# A nanobody against Rhodobacterales arsenate reductase

A phenylalanine one place from the end of the chain is the landmark of this site on arsenate reductase from Rhodobacterales. The binder is a nanobody, numbered sequentially rather than by an antibody scheme. All structures here are modelled, and every binding effect is a prediction drawn from them.

Target: MKIFGLKNCDKCRAAKKALSAESIFDIKKNPIPTSILKEAYEKFGTALLNRNSTTWRALNLSERDQDQLSLMKKYPTLIKRPLIKTDDGRLFSGWNDRLKETIFS

Starting nanobody: QVQLVESGGALVQPGGSLRLSCAASGFTVRTYLMRWYRQAPGKEREWVAGMLPRGDATSYEDSVKGRFTISRDDARNTVYLQMNSLKPEDTAVYYCNVKLTPEYWGQGTQVTVSS

Here is the predicted structure of the unmutated complex.
């Protein structure tokens, strides 16, 4: 079980508690593995990108035209949190009660 | 060879209790997502409870929450479903499931709740 996010993120902490995860992978301290980010982008597409973040609003037009996978590698705070990978290899973006039920079923 | 064998199904009165067992062989229950499903006559098989590997994280379908408890005995390689405050609506064949490649099912055990 891997939870990618930030320790000060409420949804990340809720996911950690509900999933009994040992830790949250801090995406500001360590780069998310490229293979995991690529797999997540293939599954979620543009929904993985947090355009409501202050990081996104600070980008100029040239920066915003860059490849979205490259942008998320350069600016990890653009990645929607939490990103969850289960031991059976399933990926999930965000956290709510319906997602919790899906992870356990 | 992967095998799941459910047991403990019975006829009980409403308000009664049962404990179902799922004895596993060919894999270690601690390391996989273990689930209970049920199927009432003429209905689709529905998820009842799940237990994540390695930890104690569990989740339940809303209608059984607070009444049913999934647990695991790693030494016996067995998963349990403790069913309390049973209702006629709980009448079904109960199946144990492991999410492997491919996923595996037991043969089921019949639970009947009737006055």
């Amino acid at each position: 079980m891997k939870i990618f996010g930030l320790k000060n993120c409420d949804k990340c902490r809720a996911a950690k508690k509900a999933l009994s995860a040992e830790s949250i992978f801090d995406i500001k301290k360590n780069p998310i593995p490229t293979s995991i980010l690529k797999e997540a982008y293939e599954k979620f597409g543009t929904a993985l990108l947090n355009r409501n973040s202050t990081t996104w609003r600070a980008l100029n037009l040239s920066e915003r035209d860059q490849d979205q996978l490259s942008l998320m590698k350069k600016y990890p705070t653009l990645i929607k949190r939490p990103l969850i990978k289960t031991d059976d290899g399933r990926l999930f973006s965000g956290w709510n009660d319906r997602l919790k039920e899906t992870i356990f079923s | 060879q992967v095998q799941l064998v459910e047991s403990g199904g019975a006829l009980v009165q409403p308000g009664g209790s049962l404990r179902l067992s799922c004895a596993a062989s060919g894999f270690t229950v601690r390391t996989y997502l273990m689930r209970w499903y049920r199927q009432a006559p003429g209905k689709e098989r529905e998820w009842v409870a799940g237990m994540l590997p390695r930890g104690d994280a569990t989740s339940y379908e809303d209608s059984v929450k607070g009444r049913f408890t999934i647990s695991r005995d790693d030494a016996r390689n067995t998963v349990y479903l403790q069913m309390n405050s049973l209702k006629p609506e709980d009448t079904a064949v109960y199946y144990c499931n492991v999410k492997l490649t491919p996923e595996y099912w037991g043969q089921g055990t019949q639970v009947t709740v009737s006055s």

That phenylalanine, the target's F104, meets nanobody residues L33, W47, L52, A57 and S59. Nearby on the target lie L19, S20, D87, D88 and R90. Each trial changes the template, the best nanobody so far.

## CDR2 and its neighbours around F104

Trial 1 makes G55T in CDR2, where glycine has no lasting target contact. The change may render the binder far more potent than the template. T55 rests against the target's S20, and the binder's K99 gains contact with R90. Threonine probably adds contact surface while stiffening the loop. This variant becomes the template.

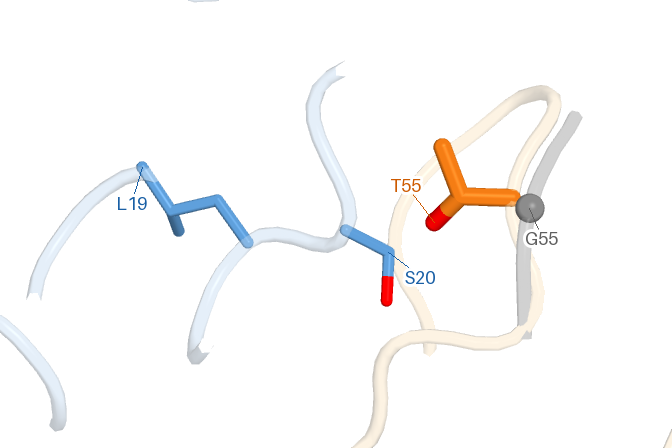
G55T near target L19 and S20, with the old side chain gray, the new one orange and target residues blue. Each close-up shows one of several predicted models, with close polar atoms joined by dashes; some don't hold up in repeat predictions, and the text doesn't count them.

Trial 2 combines R54L/T55S/A57V. R54 forms a salt bridge with the target's D87, T55 touches S20, and A57 lies against L19 and F104. Computed for this trio: much weaker binding. No reliable pose emerges. Lost charge pairing, a missing methyl and crowding at 57 are all possible causes.

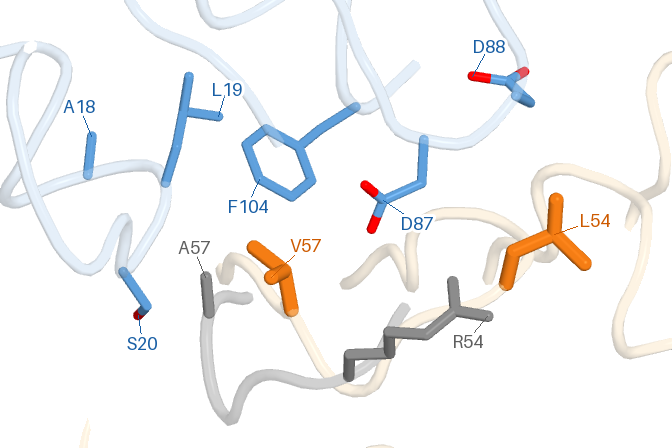
A57V and R54L near target L19, D87 and F104.

Trial 3 makes L33I/R54K/K99R across all three CDRs, where the old residues meet the target's F104, D87 and R90 respectively. By the model's reckoning, the variant is a weaker binder than the template. I33 only grazes F104 and its neighbours, and K54 only brushes D87. R99 forms a salt bridge with D88 but sits against the like-charged R90. Even conservative swaps seem able to loosen the fit.

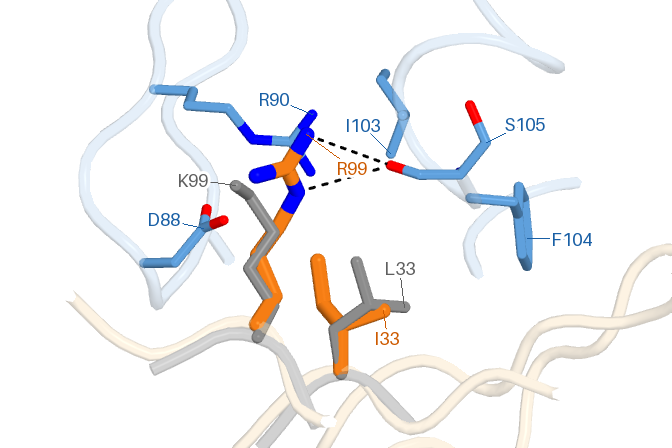
K99R and L33I near target D88, R90 and F104.

Trial 4 tries L52E/A57M/T58Y. L52 and A57 both cover the target's L19 and F104, while T58 skims F104. In predicted binding, the advantage goes to the template by a wide margin. The model cannot place the variant with confidence. A carboxylate beside two hydrophobic side chains is plausibly costly, as is the added bulk.

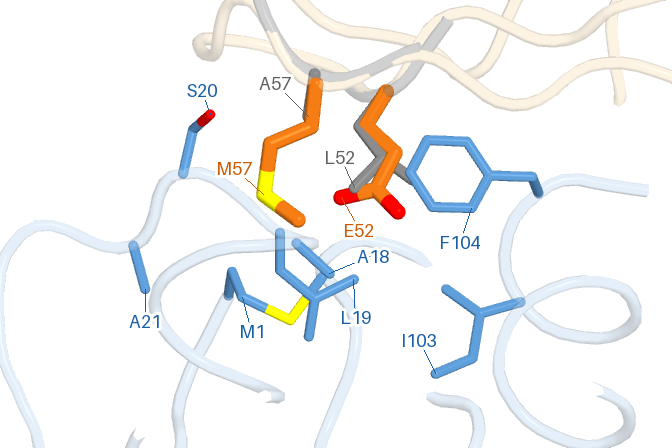
L52E and A57M, laid onto the earlier design's pose, near target L19, I103 and F104.

Trial 5 makes L52Q/P53Q/S59D. L52 contacts the target's L19 and F104, P53 contacts D87, and S59 contacts F104. These changes may leave the binder far less potent than the template. Its pose is uncertain. A polar amide may suit the greasy patch poorly, though no change is tested alone.

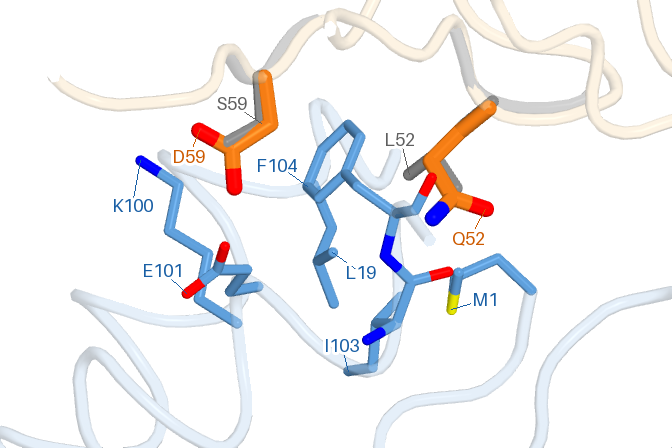
L52Q and S59D, laid onto the earlier design's pose, near target L19, K100 and F104.

## CDR3, CDR1 and CDR2 between R90 and L19

Trial 6 makes K99M alone, in CDR3, where lysine lies along the target's R90. The computed result is much weaker binding, with no dependable pose. Methionine keeps a long side chain but drops the charge, so the lysine's amine may matter, perhaps because the target's acidic D88 is close.

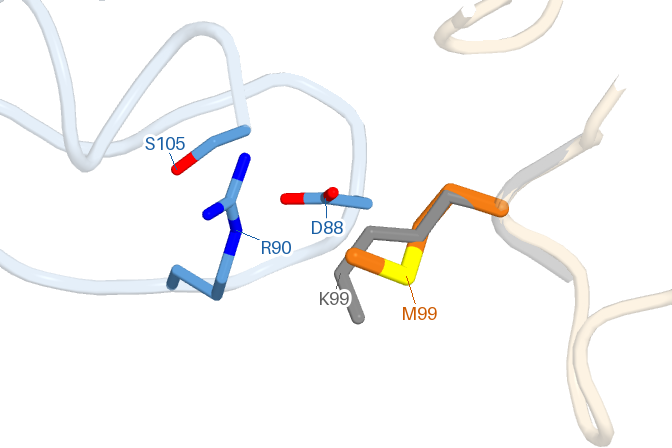
K99M near target D88 and R90.

Trial 7 puts L33P into CDR1, replacing a leucine that leans on the target's F104. The model reckons this a weaker binder than the template. P33 merely brushes D88, and the binder's K99 loses R90. Proline is probably too short to reach the aromatic ring.

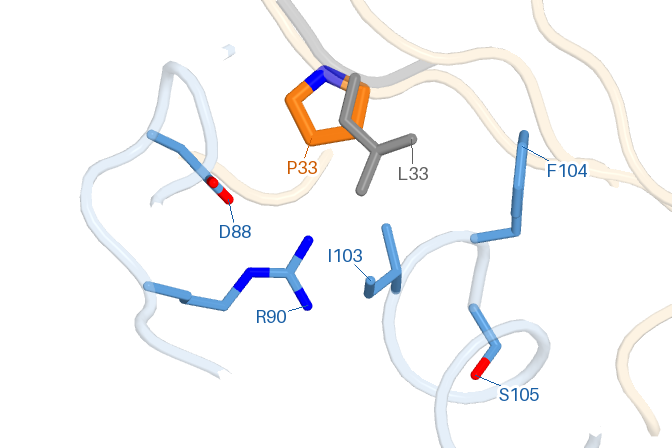
L33P near target D88, R90 and F104.

Trial 8 joins L33I/L52V/K99R. Both leucines touch the target's F104, L52 also touches L19, and K99 meets R90. Predicted binding strongly favors the template, and the variant finds no convincing pose. Positions 33 and 52 stay hydrophobic, which suggests that shape matters too, although K99R could share the blame.

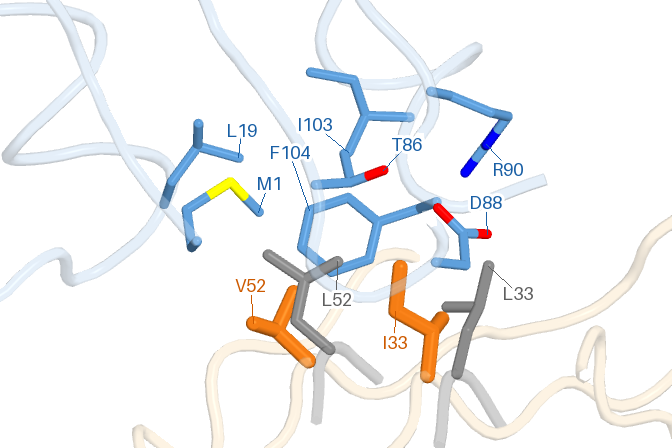
L52V and L33I near target L19, I103 and F104.

Trial 9 makes L52I/P53K/T58Y, replacing residues that contact the target's L19 and F104, contact D87, and skim F104, respectively. The set may make the binder much less potent than the template. With no trustworthy pose, contacts cannot explain why. Isoleucine's earlier branching or the two larger residues could be responsible.

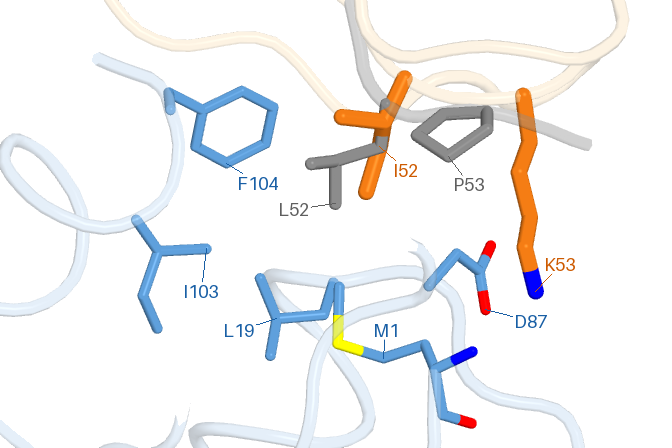
L52I and P53K near target L19, D87 and F104.

## The CDR2 rim, from K100 to D87

Trial 10 combines P53A/T58A/S59D. P53 sits against the target's D87, T58 skims F104, and S59 rests on that ring. Computed for this set: tighter binding. A53 and A58 touch the target only lightly, and the binder's K99 loses R90. D59 keeps F104 and reaches the target's K100, where opposite charges may help. S59D also appeared in trial 5, so it cannot be credited alone. All three changes enter the template.

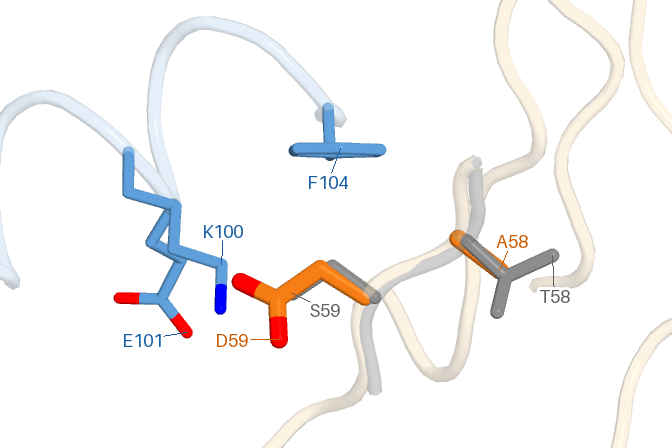
S59D and T58A near target K100, E101 and F104.

Trial 11 isolates R54V, replacing the arginine that pairs with the target's D87. By the model's reckoning, the variant binds more weakly than the template. V54 still touches D87, and the binder's L52 gains I103, but W47, T55 and D59 lose the target's E101, S20 and K100 respectively. In this background, the salt bridge may help hold the pose.

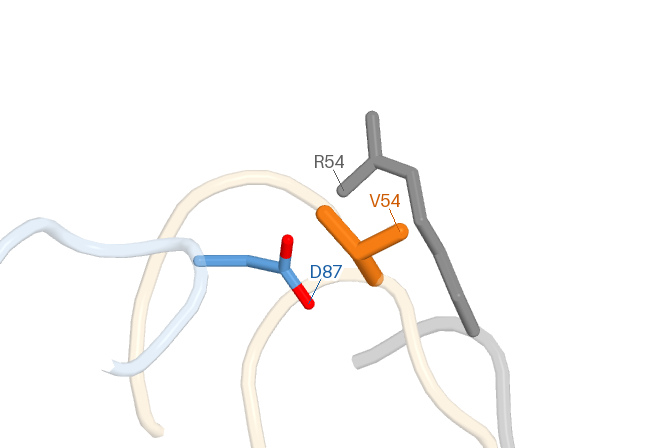
R54V beside target D87.

## CDR1 and the flanking loops

Trial 12 makes T31A, at a CDR1 position with no stable target contact. Against the template, predicted binding is roughly a tie. Alanine makes no stable contact either, which probably explains the indifference. The template keeps T31.

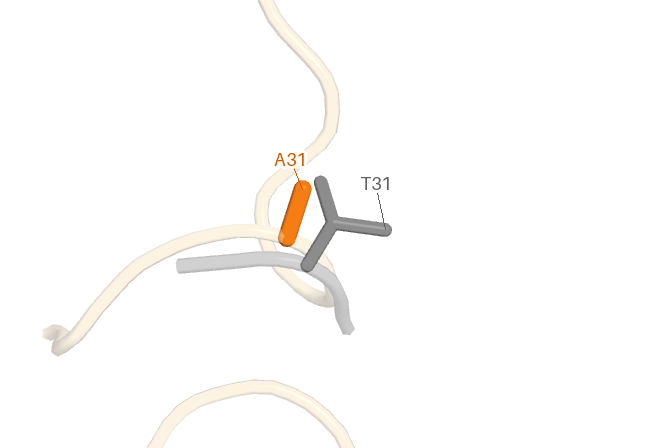
T31A, with no target residue close enough to be drawn.

Trial 13 makes L33F, changing the leucine beside the target's F104. This may render the binder far less potent than the template. The model settles on no clear pose. Aromatic rings often pair well, but this space may be too tight for a second one.

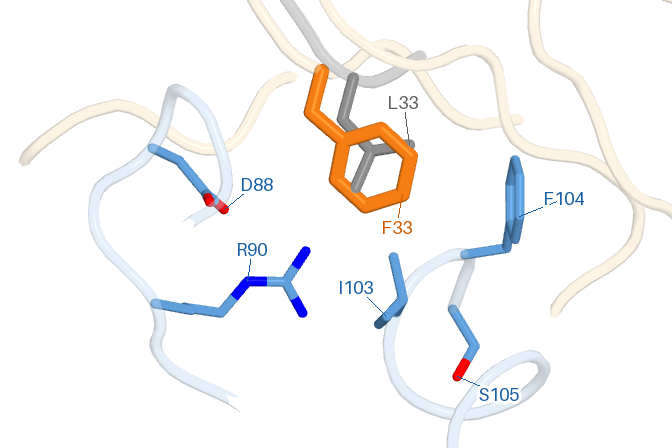
L33F near target R90, I103 and F104.

Trial 14 combines R54V/D56G/L100T. R54 pairs with the target's D87, while the binder's D56 and L100 have no persistent target contact. The calculation gives tighter binding. V54 rests on D87, and G56 and T100 stay out of contact. The binder's T55 now hydrogen-bonds to the L19 backbone, L52 gains I103, and K99 regains R90, while contacts with the target's E101 and K100 lapse. Since R54V alone fared worse, the gain appears to need one or both companions, perhaps through glycine letting CDR2 resettle. All three join the template.

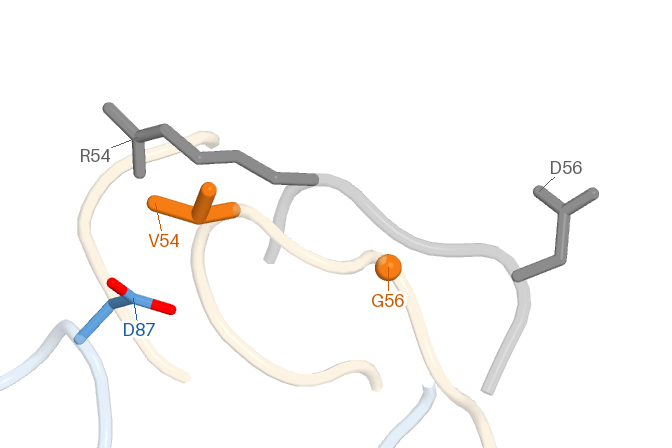
R54V and D56G near target D87.

## Around F104 and the target's terminus

Trial 15 makes T31D/L33K/D59S. T31 now brushes the target's D88, while L33 and D59 touch F104. In modelled binding, the template has a large advantage. D31 has no steady contact, and S59 keeps F104. K33 touches F104 and hydrogen-bonds to the I103 and S105 backbones, but approaches the like-charged R90. The binder's W47 loses its hydrogen bond to F104, L52 loses L19, and K99 loses R90. The new bonds probably cannot repay this disruption.

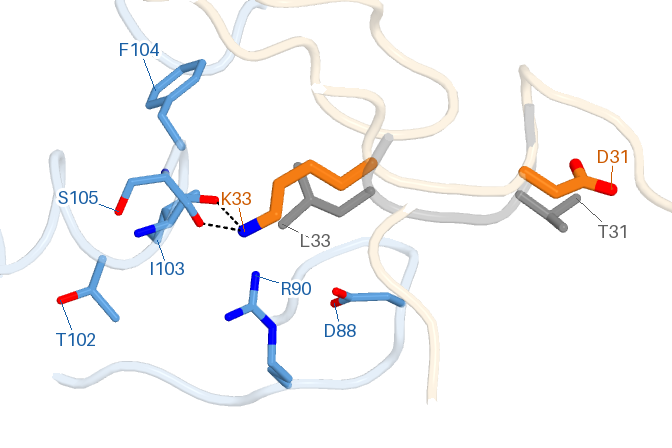
L33K and T31D near target D88, R90, I103, F104 and S105.

Trial 16 tries L33Y/R35G/V54Y. L33 touches the target's F104, R35 hydrogen-bonds to the backbone of the terminal S105, and V54 meets D87. The variant may be far less potent than the template, and its placement is unresolved. Tyrosine could crowd position 33 as phenylalanine seemed to, while glycine removes the side chain that holds S105.

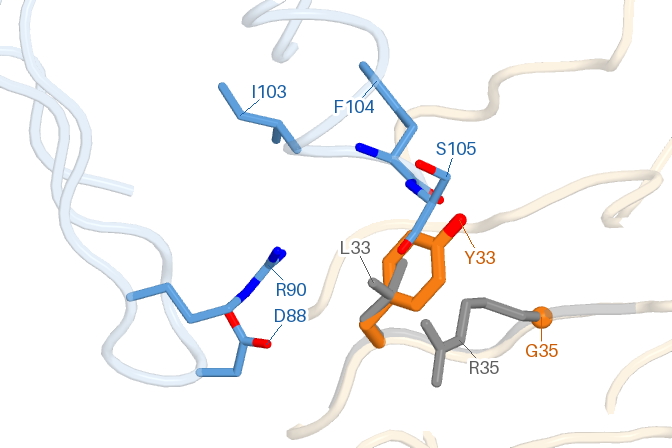
L33Y and R35G, laid onto the earlier design's pose, near target R90, F104 and S105.

Trial 17 makes T55S/A57V/D59P. T55 touches the target's M1 and S20 and bonds to the L19 backbone, A57 covers L19 and F104, and D59 meets F104. Computed for these changes: much weaker binding, without a credible pose. T55S and A57V also occurred together in trial 2, so either is suspect, and proline may distort the backbone.

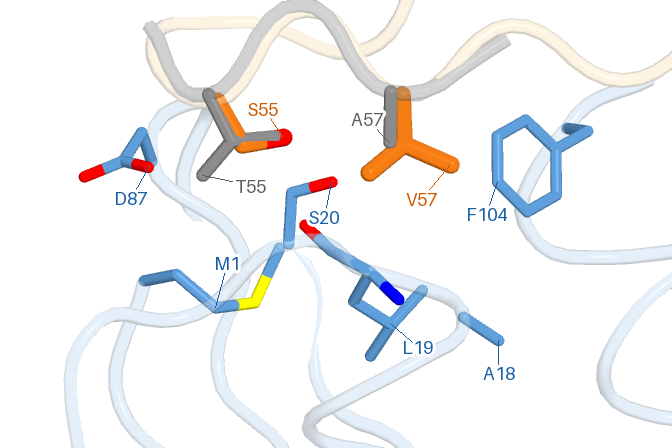
T55S and A57V, laid onto the earlier design's pose, near target L19, S20 and F104.

## What this target wants

The best design overall comes from trial 14 and carries P53A/R54V/G55T/D56G/T58A/S59D/L100T. It is predicted to bind far better than the start, with a confidently modelled interface.

Final nanobody: QVQLVESGGALVQPGGSLRLSCAASGFTVRTYLMRWYRQAPGKEREWVAGMLAVTGAADYEDSVKGRFTISRDDARNTVYLQMNSLKPEDTAVYYCNVKTTPEYWGQGTQVTVSS

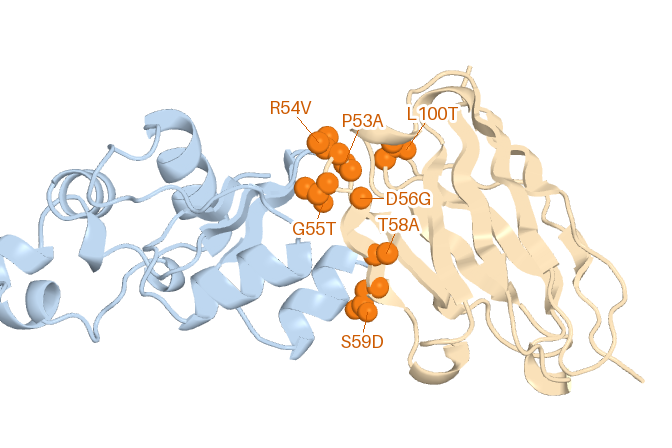
The whole final complex, with the target pale blue, the binder pale orange and side chains that differ from the start as orange spheres.

The predictions favor a close-fitting hydrophobic surround for the target's F104 and L19: leucine at binder positions 33 and 52, and a small alanine at 57. The evidence is most direct at 33, since 52 and 57 change only in combinations. W47 and R35 hydrogen-bond to the backbone of the target's last two residues, although neither is tested alone.

At the edges, the predictions favor threonine at binder position 55, against the target's L19 and S20, and lysine at 99, near D88 and R90. A53, A58 and D59 are favored as a set. Valine at 54 is favored only alongside G56 and T100.

They disfavor aromatic residues, proline or lysine at 33, methionine at 99, and every combination tried that replaces L52 or A57. A new salt bridge or hydrogen bond seems worth little if the fit around F104 suffers.